Researcher: This site mixes acidic side chains, exposed backbone and hydrophobic patches, so an antibody has to replace the water around polar groups while fitting the greasy ones. The target is a putative anti-sigma-factor antagonist from Mycobacteriaceae.

Target: MCRQLATVVTVDGVIDEINLDRLTALALRFVIPEKPYILDLSHVESFATHAVSLLSAIDERCYHRDVEWALIAGEPVRRALQNCTMTFPLADSVPDAMHEFAERLEERRRLLPLLTKKTA

Starting antibody Fv, numbered sequentially along each chain: VH: EVQLVQSGAEVKKPGESLKISCKGSGYSITNSYIGWVRQMPGEGLEWLGIIYPYLGLTKYSPSFQGQVTISVDKSINTAYLHWSSLKASDTAMYFCARDLPSGPGGGSRELGFDPWGQGTLVTVSS VL: EIQMTQSPSTLSASVGDRVTITCRASQSISSSLAWYQQKPGKAPKLLIYKASTLQSGVPSRFSASGSGTEFTLTISGLQPDDFATYYCQQLKLYPLAFGQGTKVEIK

Backbone model:
């Protein structure tokens, strides 16, 4: 139960027109219901302008499957986001995102037996 | 306690410059979006723009692009809204607000704004 | 840009009433919508985020639903503290537009 609290998908190197469709298809397969998702692009060296469609696809899949997710963006991805009109759930690092998801999982488990109310 | 404390009311003349502030307390503003919202007298809320200091990401409403500048001074945990040349039509209440954080890592999620600053009234009259 | 239209603009109600406010988006925003309450001279207060999730500390008489282009905020058993102006905001695409507001007044 505590081995891995989220699915982490890490991409290194170049995301371009040649590999975008395949990378998108592979990344989408790891969006698993009831398990948070982290897309780590912090080590991507080059990110094509159209590769933002990968981010849109992950966001849509996560919405439909009720999966929380986080994006870790390096410099090339940050540059692409400057002109993007869509919003994405950014996090500073994989450890920070993982910690955030771990705390939400523990809180949910404690609250379910109580049904709705929090005790101060 | 997480709070946003804004600078005091301003009375200005058209053409003057103005910089109003929004200071974060109880958290670091570098890890969250800070948005600015205008409310003209008797009117609704208008989104002006947003900044995410960690990524240097700044977005403006097209209606305000080029008319105001949003910035942050991380060393004093303060966001700013700046006019180089005020107009009478800039008379309004201005709020800053923090994007709702999704957890202790402070990741930014455009989910909604909480908390809000108390507001800064700007009056521009000839 | 996404246009957000609220209805009604003004609503008169009595304590104990059930009131419903509607927010309509010009294109799908999935569930990226928040609801706010604002009283005169005060900053807005977040009530609902992600279309239906109640913010901590908000009374359970507030509820909300919707996705896509149609969203509702419901107050069941209106209280004196609930007379205020209510705004929706879409958070899917920049600019993050607000609805024009709905003022809830004492009948």
């Amino acid at each position: 139960m505590c081995r891995q609290l989220a699915t982490v998908v890490t991409v290194d190197g170049v995301i371009d027109e040649i590999n975008l469709d395949r990378l998108t298809a592979l990344a989408l397969r790891f969006v698993i219901p009831e398990k948070p998702y982290i897309l780590d692009l912090s080590h991507v060296e080059s990110f094509a302008t159209h590769a933002v469609s990968l981010l849109s696809a992950i966001d849509e899949r996560c919405y439909h499957r009720d999966v929380e997710w986080a994006l870790i963006a390096g410099e090339p991805v940050r540059r692409a986001l400057q002109n993007c009109t869509m919003t994405f759930p950014l996090a500073d690092s994989v450890p920070d995102a993982m910690h955030e998801f771990a705390e939400r999982l523990e809180e949910r488990r404690r609250l379910l037996p109580l049904l709705t109310k929090k005790t101060a | 306690e997480v709070q946003l404390v804004q600078s005091g009311a301003e009375v200005k003349k058209p053409g003057e410059s103005l910089k109003i502030s929004c200071k974060g307390s109880g958290y670091s503003i570098t890890n969250s979006y800070i948005g600015w919202v205008r409310q003209m007298p008797g009117e609704g809320l208008e989104w002006l723009g947003i900044i995410y200091p960690y990524l240097g990401l700044t977005k403006y409403s097209p209606s305000f692009q080029g008319q105001v500048t949003i910035s942050v001074d991380k060393s004093i945990n303060t966001a700013y809204l700046h006019w180089s040349s005020l107009k009478a039509s800039d008379t309004a209440m201005y709020f800053c607000a923090r994007d709702l954080p999704s957890g202790p890592g402070g990741g930014s999620r455009e989910l909604g704004f909480d908390p809000w600053g108390q507001g800064t009234l700007v009056t521009v009259s000839s | 840009e996404i246009q957000m239209t609220q209805s009604p603009s003004t609503l008169s109600a009595s304590v104990g009433d059930r009131v419903t406010i509607t927010c309509r988006a010009s294109q799908s925003i999935s569930s990226s919508l928040a609801w706010y309450q604002q009283k005169p001279g005060k900053a807005p207060k977040l009530l609902i985020y992600k279309a239906s999730t109640l913010q901590s500390g908000v009374p359970s008489r507030f509820s909300a639903s919707g996705s896509g282009t149609e969203f509702t905020l419901t107050i069941s058993g209106l209280q004196p503290d609930d007379f205020a102006t209510y705004y929706c905001q879409q958070l899917k695409l920049y600019p993050l537009a607000f609805g024009q507001g709905t003022k809830v007044e004492i009948k």

Modeller: All the structures and binding outcomes here come from a prediction model, and none has been measured.

Researcher: The first trial is light-chain L91Y/K92Y. Both original residues hydrogen-bond through their backbones to target Thr87, and Lys92 forms a salt bridge with target Asp59.

Modeller: Predicted affinity decreases sharply, and the model cannot place the antibody reliably. Adjacent tyrosines may crowd the backbone pairing, though neither can be blamed individually.

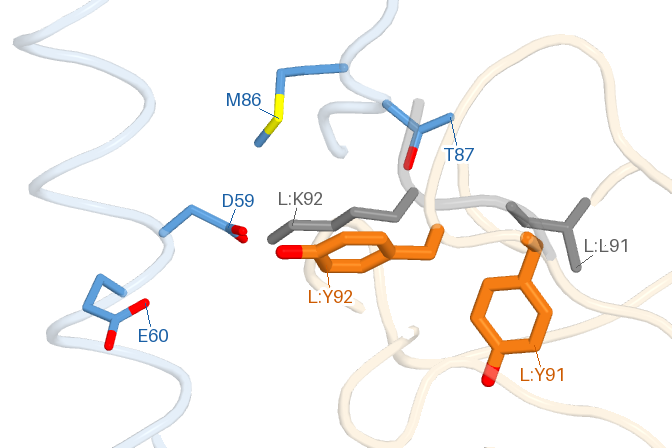
Light-chain L91Y/K92Y by target Asp59 and Thr87, with old side chains gray, new ones orange and target residues blue. The close-ups each come from a single predicted structure, whose polar contacts are dashed; some don't hold up in repeat predictions, and the text doesn't count them.

Researcher: What about heavy-chain N31K/L57V? Asn31 grazes target Asp92, while Leu57 rests against target Leu81 and Gln82.

Modeller: It comes out far behind in the prediction, with no dependable binding geometry. Valine may be too short to reach that helix, but the mutations are not separated.

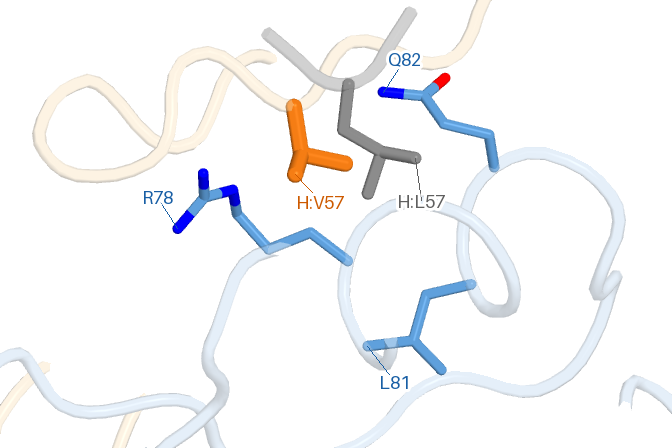
Heavy-chain L57V beside target Arg78, Leu81 and Gln82.

Researcher: And heavy-chain K59L with light-chain S31M? Lys59 hydrogen-bonds to the target backbone at Leu81, Gln82 and Cys84. Ser31 only brushes target Tyr63.

Modeller: This is predicted to bind much worse, and its placement is uncertain. Lysine's amino group suits the carbonyls exposed at a helix end. Leucine offers them no donor, a plausible cause, though Met31 may contribute.

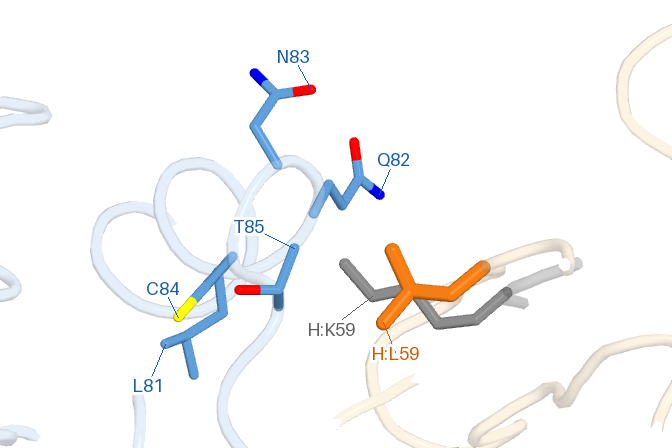
Heavy-chain K59L near target Leu81, Gln82 and Cys84.

Researcher: Heavy-chain Y54E/K59M replaces that lysine along with Tyr54, which lies against target Asp92. How does it fare?

Modeller: It is predicted to be strongly deleterious, again without a trustworthy complex. Methionine approximates lysine's shape but lacks its donor, and Glu54 could be repelled by target Asp92.

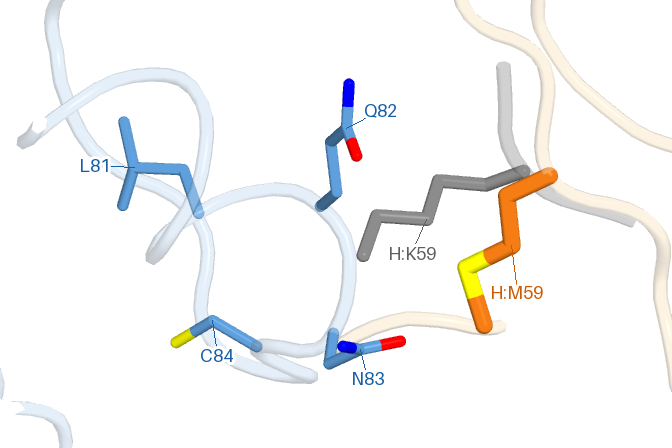
Heavy-chain K59M near target Leu81 to Cys84, with the variant overlaid on the earlier pose.

Researcher: Next is light-chain S30R/L91F. Ser30 touches target Tyr63, and Leu91 has its backbone bond to target Thr87.

Modeller: The pair comes out far ahead in the prediction and becomes the parent sequence. Arg30 keeps the Tyr63 contact and reaches target Asp59 for a salt bridge, while Phe91 retains the backbone bond. The charge pairing is a likely reason, but phenylalanine may help too.

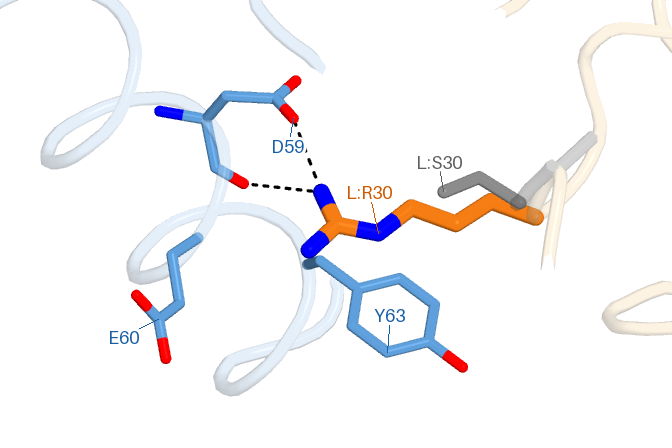
Light-chain S30R by target Asp59, Glu60 and Tyr63, with the old binder overlaid on the new pose.

Researcher: What does light-chain K92L do alone? Lys92 still pairs with target Asp59 and bonds through its backbone to target Thr87.

Modeller: Predicted affinity increases, so Leu92 is carried forward. The salt bridge goes and the backbone bonds stay. With light-chain Arg30 already serving Asp59, the lysine may be redundant, and leucine is cheaper to take out of water.

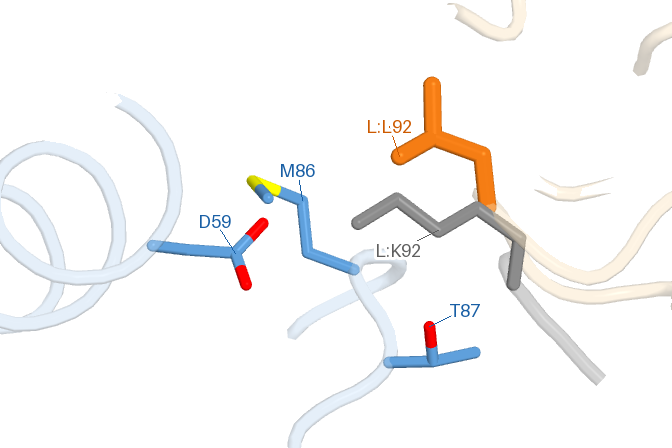
Light-chain K92L near target Asp59, Met86 and Thr87.

Researcher: Now heavy-chain L57V/P104R. Leu57 lies against target Arg78, Leu81 and Gln82, and Pro104 has no stable contact.

Modeller: It is predicted to bind far worse. The new arginine packs against and hydrogen-bonds to target His99, but Val57 only skims Arg78 and Gln82, and heavy-chain Thr58 loses its backbone bond to Gln82. Both trials containing Val57 fall far behind in the prediction, which suggests that leucine's reach matters.

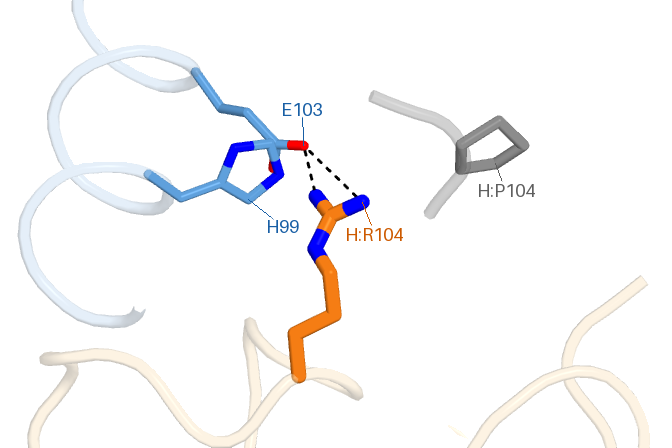
Heavy-chain P104R by target His99 and Glu103, with the old binder overlaid on the new pose.

Researcher: What of heavy-chain N31K with light-chain S32Y? Asn31 hardly reaches target Asp92, and Ser32 has no consistent partner.

Modeller: Together they are predicted to be beneficial, and both join the parent sequence. Lys31 forms salt bridges with target Asp92 and Asp96, Tyr32 hydrogen-bonds to target Asp59, and light-chain Arg30 now also touches target Glu60. Both longer side chains bring donors to carboxylates, so either could explain the gain.

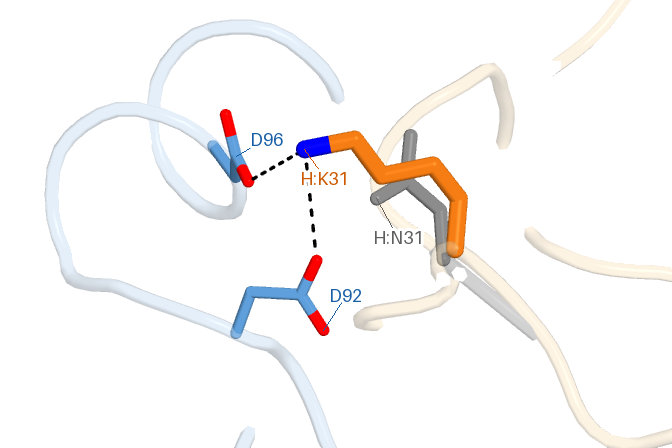
Heavy-chain N31K facing target Asp92 and Asp96.

Researcher: Consider heavy-chain L57I/S108G. Leu57 sits on target Arg78, Leu81 and Gln82, while Ser108 brushes target Trp69, Pro89 and Arg104.

Modeller: This one comes out behind in the prediction. Gly108 gains a backbone bond to target Leu90, but Ile57 only grazes Gln82 and Leu90. Heavy-chain Tyr33 loses target Phe88 and Leu90, and heavy-chain Tyr52 loses target Ala91. Isoleucine branches closer to the backbone and may fit less well, though it is not isolated here.

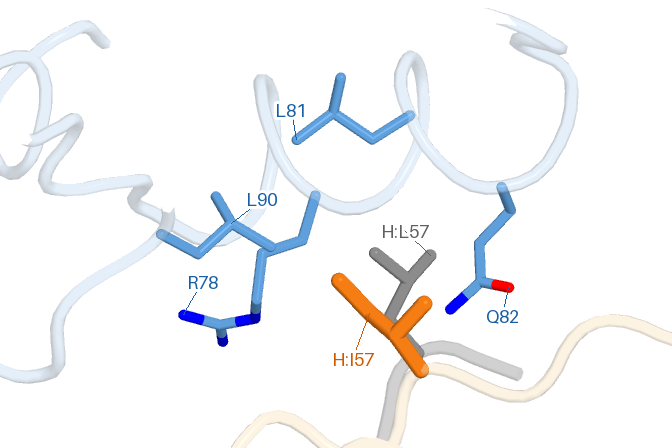
Heavy-chain L57I among target Arg78, Leu81, Gln82 and Leu90.

Researcher: And light-chain S31N, where the serine now hydrogen-bonds to target Tyr63?

Modeller: It is predicted to be neutral, so serine stays. Asn31 packs against Tyr63 instead, and heavy-chain Pro104 slips off target Glu103. Either small polar residue seems adequate.

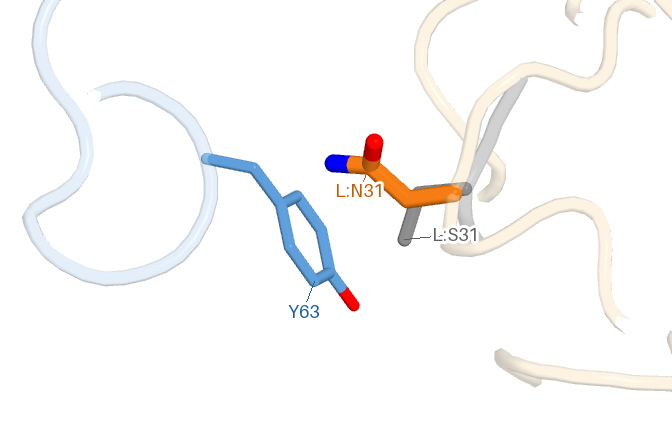
Light-chain S31N beside target Tyr63.

Researcher: How about heavy-chain Y54S/E110M? Tyr54 rests on target Asp92, and Glu110 has no lasting contact.

Modeller: Predicted affinity is about unchanged, and the parent sequence stands. Ser54 hydrogen-bonds to Asp92, and Met110 touches target Thr87. Heavy-chain Lys31 and Leu55 gain contacts while Tyr52 and Leu57 lose some, so the changes may cancel.

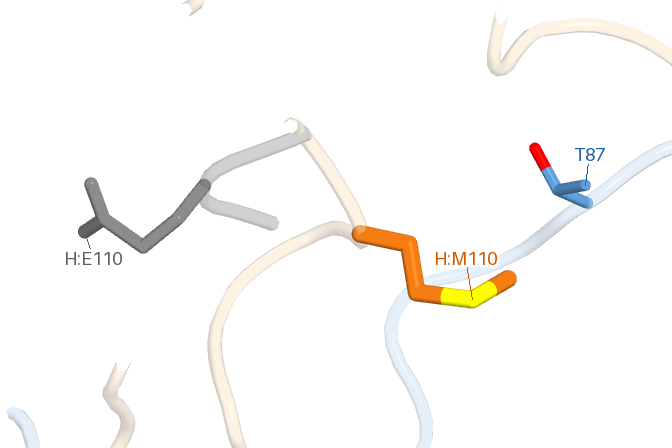
Heavy-chain E110M by target Thr87, with the old binder overlaid on the new pose.

Researcher: Heavy-chain K31G/E110P replaces that same glutamate and the lysine that pairs with target Asp92 and Asp96. What happens?

Modeller: It comes out level in the prediction and is not kept. The salt bridges vanish, and heavy-chain Tyr33 and Tyr52 lose contacts. Pro110 meets target Thr87, and heavy-chain Gly56 gains a backbone bond to target Gln82. Either these compensate, or Lys31 adds little and light-chain Tyr32 supplied more of the earlier gain.

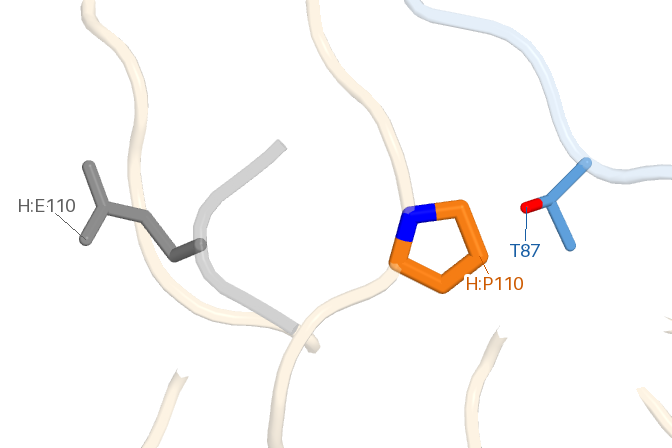
Heavy-chain E110P by target Thr87, with the old binder overlaid on the new pose.

Researcher: What about heavy-chain Y54S/L57I, replacing the tyrosine on target Asp92 and the leucine on target Arg78, Leu81 and Gln82?

Modeller: It is predicted to bind about as well as the parent sequence, which stays. Ile57 sits loosely, and heavy-chain Tyr33 and Tyr52 again lose contacts. Ser54 bonds to Asp92, however, and heavy-chain Leu55 gains Asp92 packing and a backbone bond to Arg78. These may offset any cost of isoleucine.

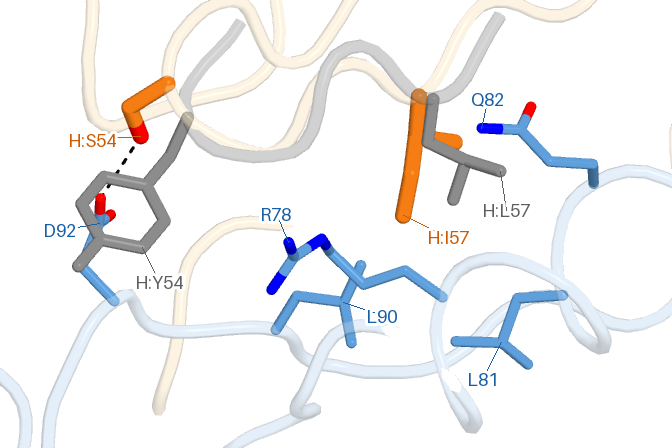
Heavy-chain Y54S/L57I near target Arg78, Leu81, Gln82, Leu90 and Asp92.

Researcher: And heavy-chain S108G alone, given serine's faint contact with target Trp69, Pro89 and Arg104?

Modeller: The mutation is predicted to be neutral and is left out. Gly108 just skims target Pro89 and Leu90. The earlier loss with L57I/S108G therefore probably reflects isoleucine or the combination.

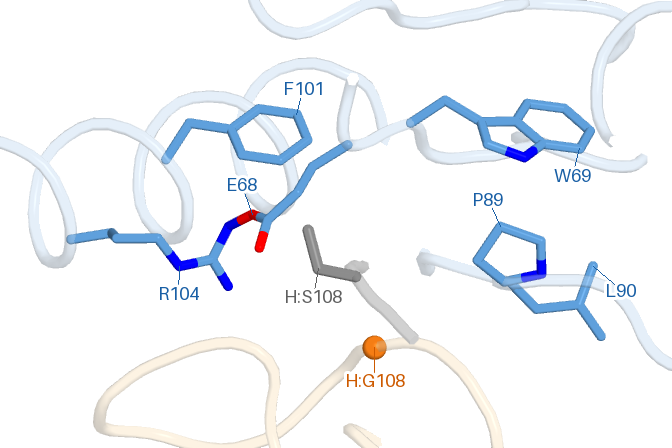
Heavy-chain S108G near target Trp69, Pro89, Leu90 and Arg104.

Researcher: What does heavy-chain P104D do? The proline currently touches target Glu103.

Modeller: Predicted affinity hardly moves, so proline remains. The aspartate finds no stable partner, suggesting that the proline's contact is dispensable.

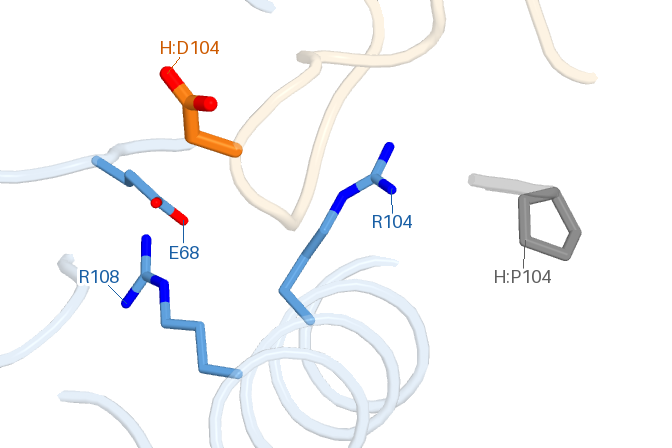
Heavy-chain P104D with target Glu68, Arg104 and Arg108, and the old binder overlaid on the new pose.

Researcher: Which design is best overall, and what does this target want?

Modeller: The best carries heavy-chain N31K and light-chain S30R/S32Y/L91F/K92L. It is predicted to bind far better than the start, with a confidently modelled interface.

Its sequence: VH: EVQLVQSGAEVKKPGESLKISCKGSGYSITKSYIGWVRQMPGEGLEWLGIIYPYLGLTKYSPSFQGQVTISVDKSINTAYLHWSSLKASDTAMYFCARDLPSGPGGGSRELGFDPWGQGTLVTVSS VL: EIQMTQSPSTLSASVGDRVTITCRASQSIRSYLAWYQQKPGKAPKLLIYKASTLQSGVPSRFSASGSGTEFTLTISGLQPDDFATYYCQQFLLYPLAFGQGTKVEIK

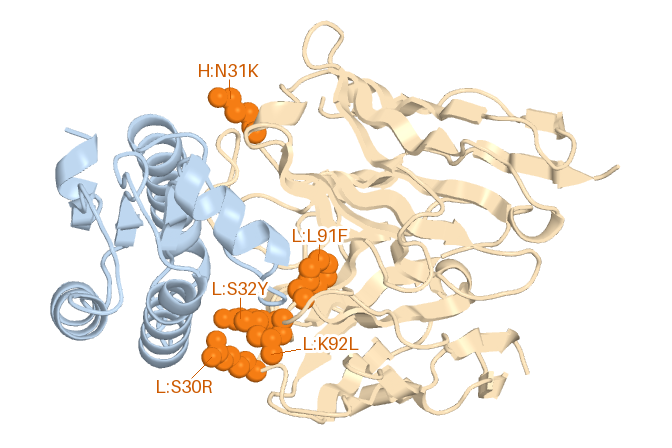
The final complex, with the target pale blue, the antibody pale orange and the mutated side chains as orange spheres.

The predictions favor long donors around target Asp59, supplied by light-chain Arg30 and Tyr32 alongside heavy-chain Arg109. They also favor preserving the backbone bonds from light-chain Phe91, Leu92 and Tyr94 to target Thr85 and Thr87, with leucine preferred to lysine at 92 once Arg30 is present.

On the heavy chain, they favor Lys59 for the carbonyls at the target's helix end and Leu57 for packing beside it. Tyr33, Tyr52 and Leu55 cover target Leu90, and Lys31 complements target Asp92 and Asp96 but may be optional. Heavy-chain 108 and 110 and light-chain 31 appear more tolerant.

The changes to avoid, each seen only in combination, are tyrosines at both light-chain 91 and 92, a nonpolar residue at heavy-chain 59, valine at heavy-chain 57 and possibly glutamate at heavy-chain 54.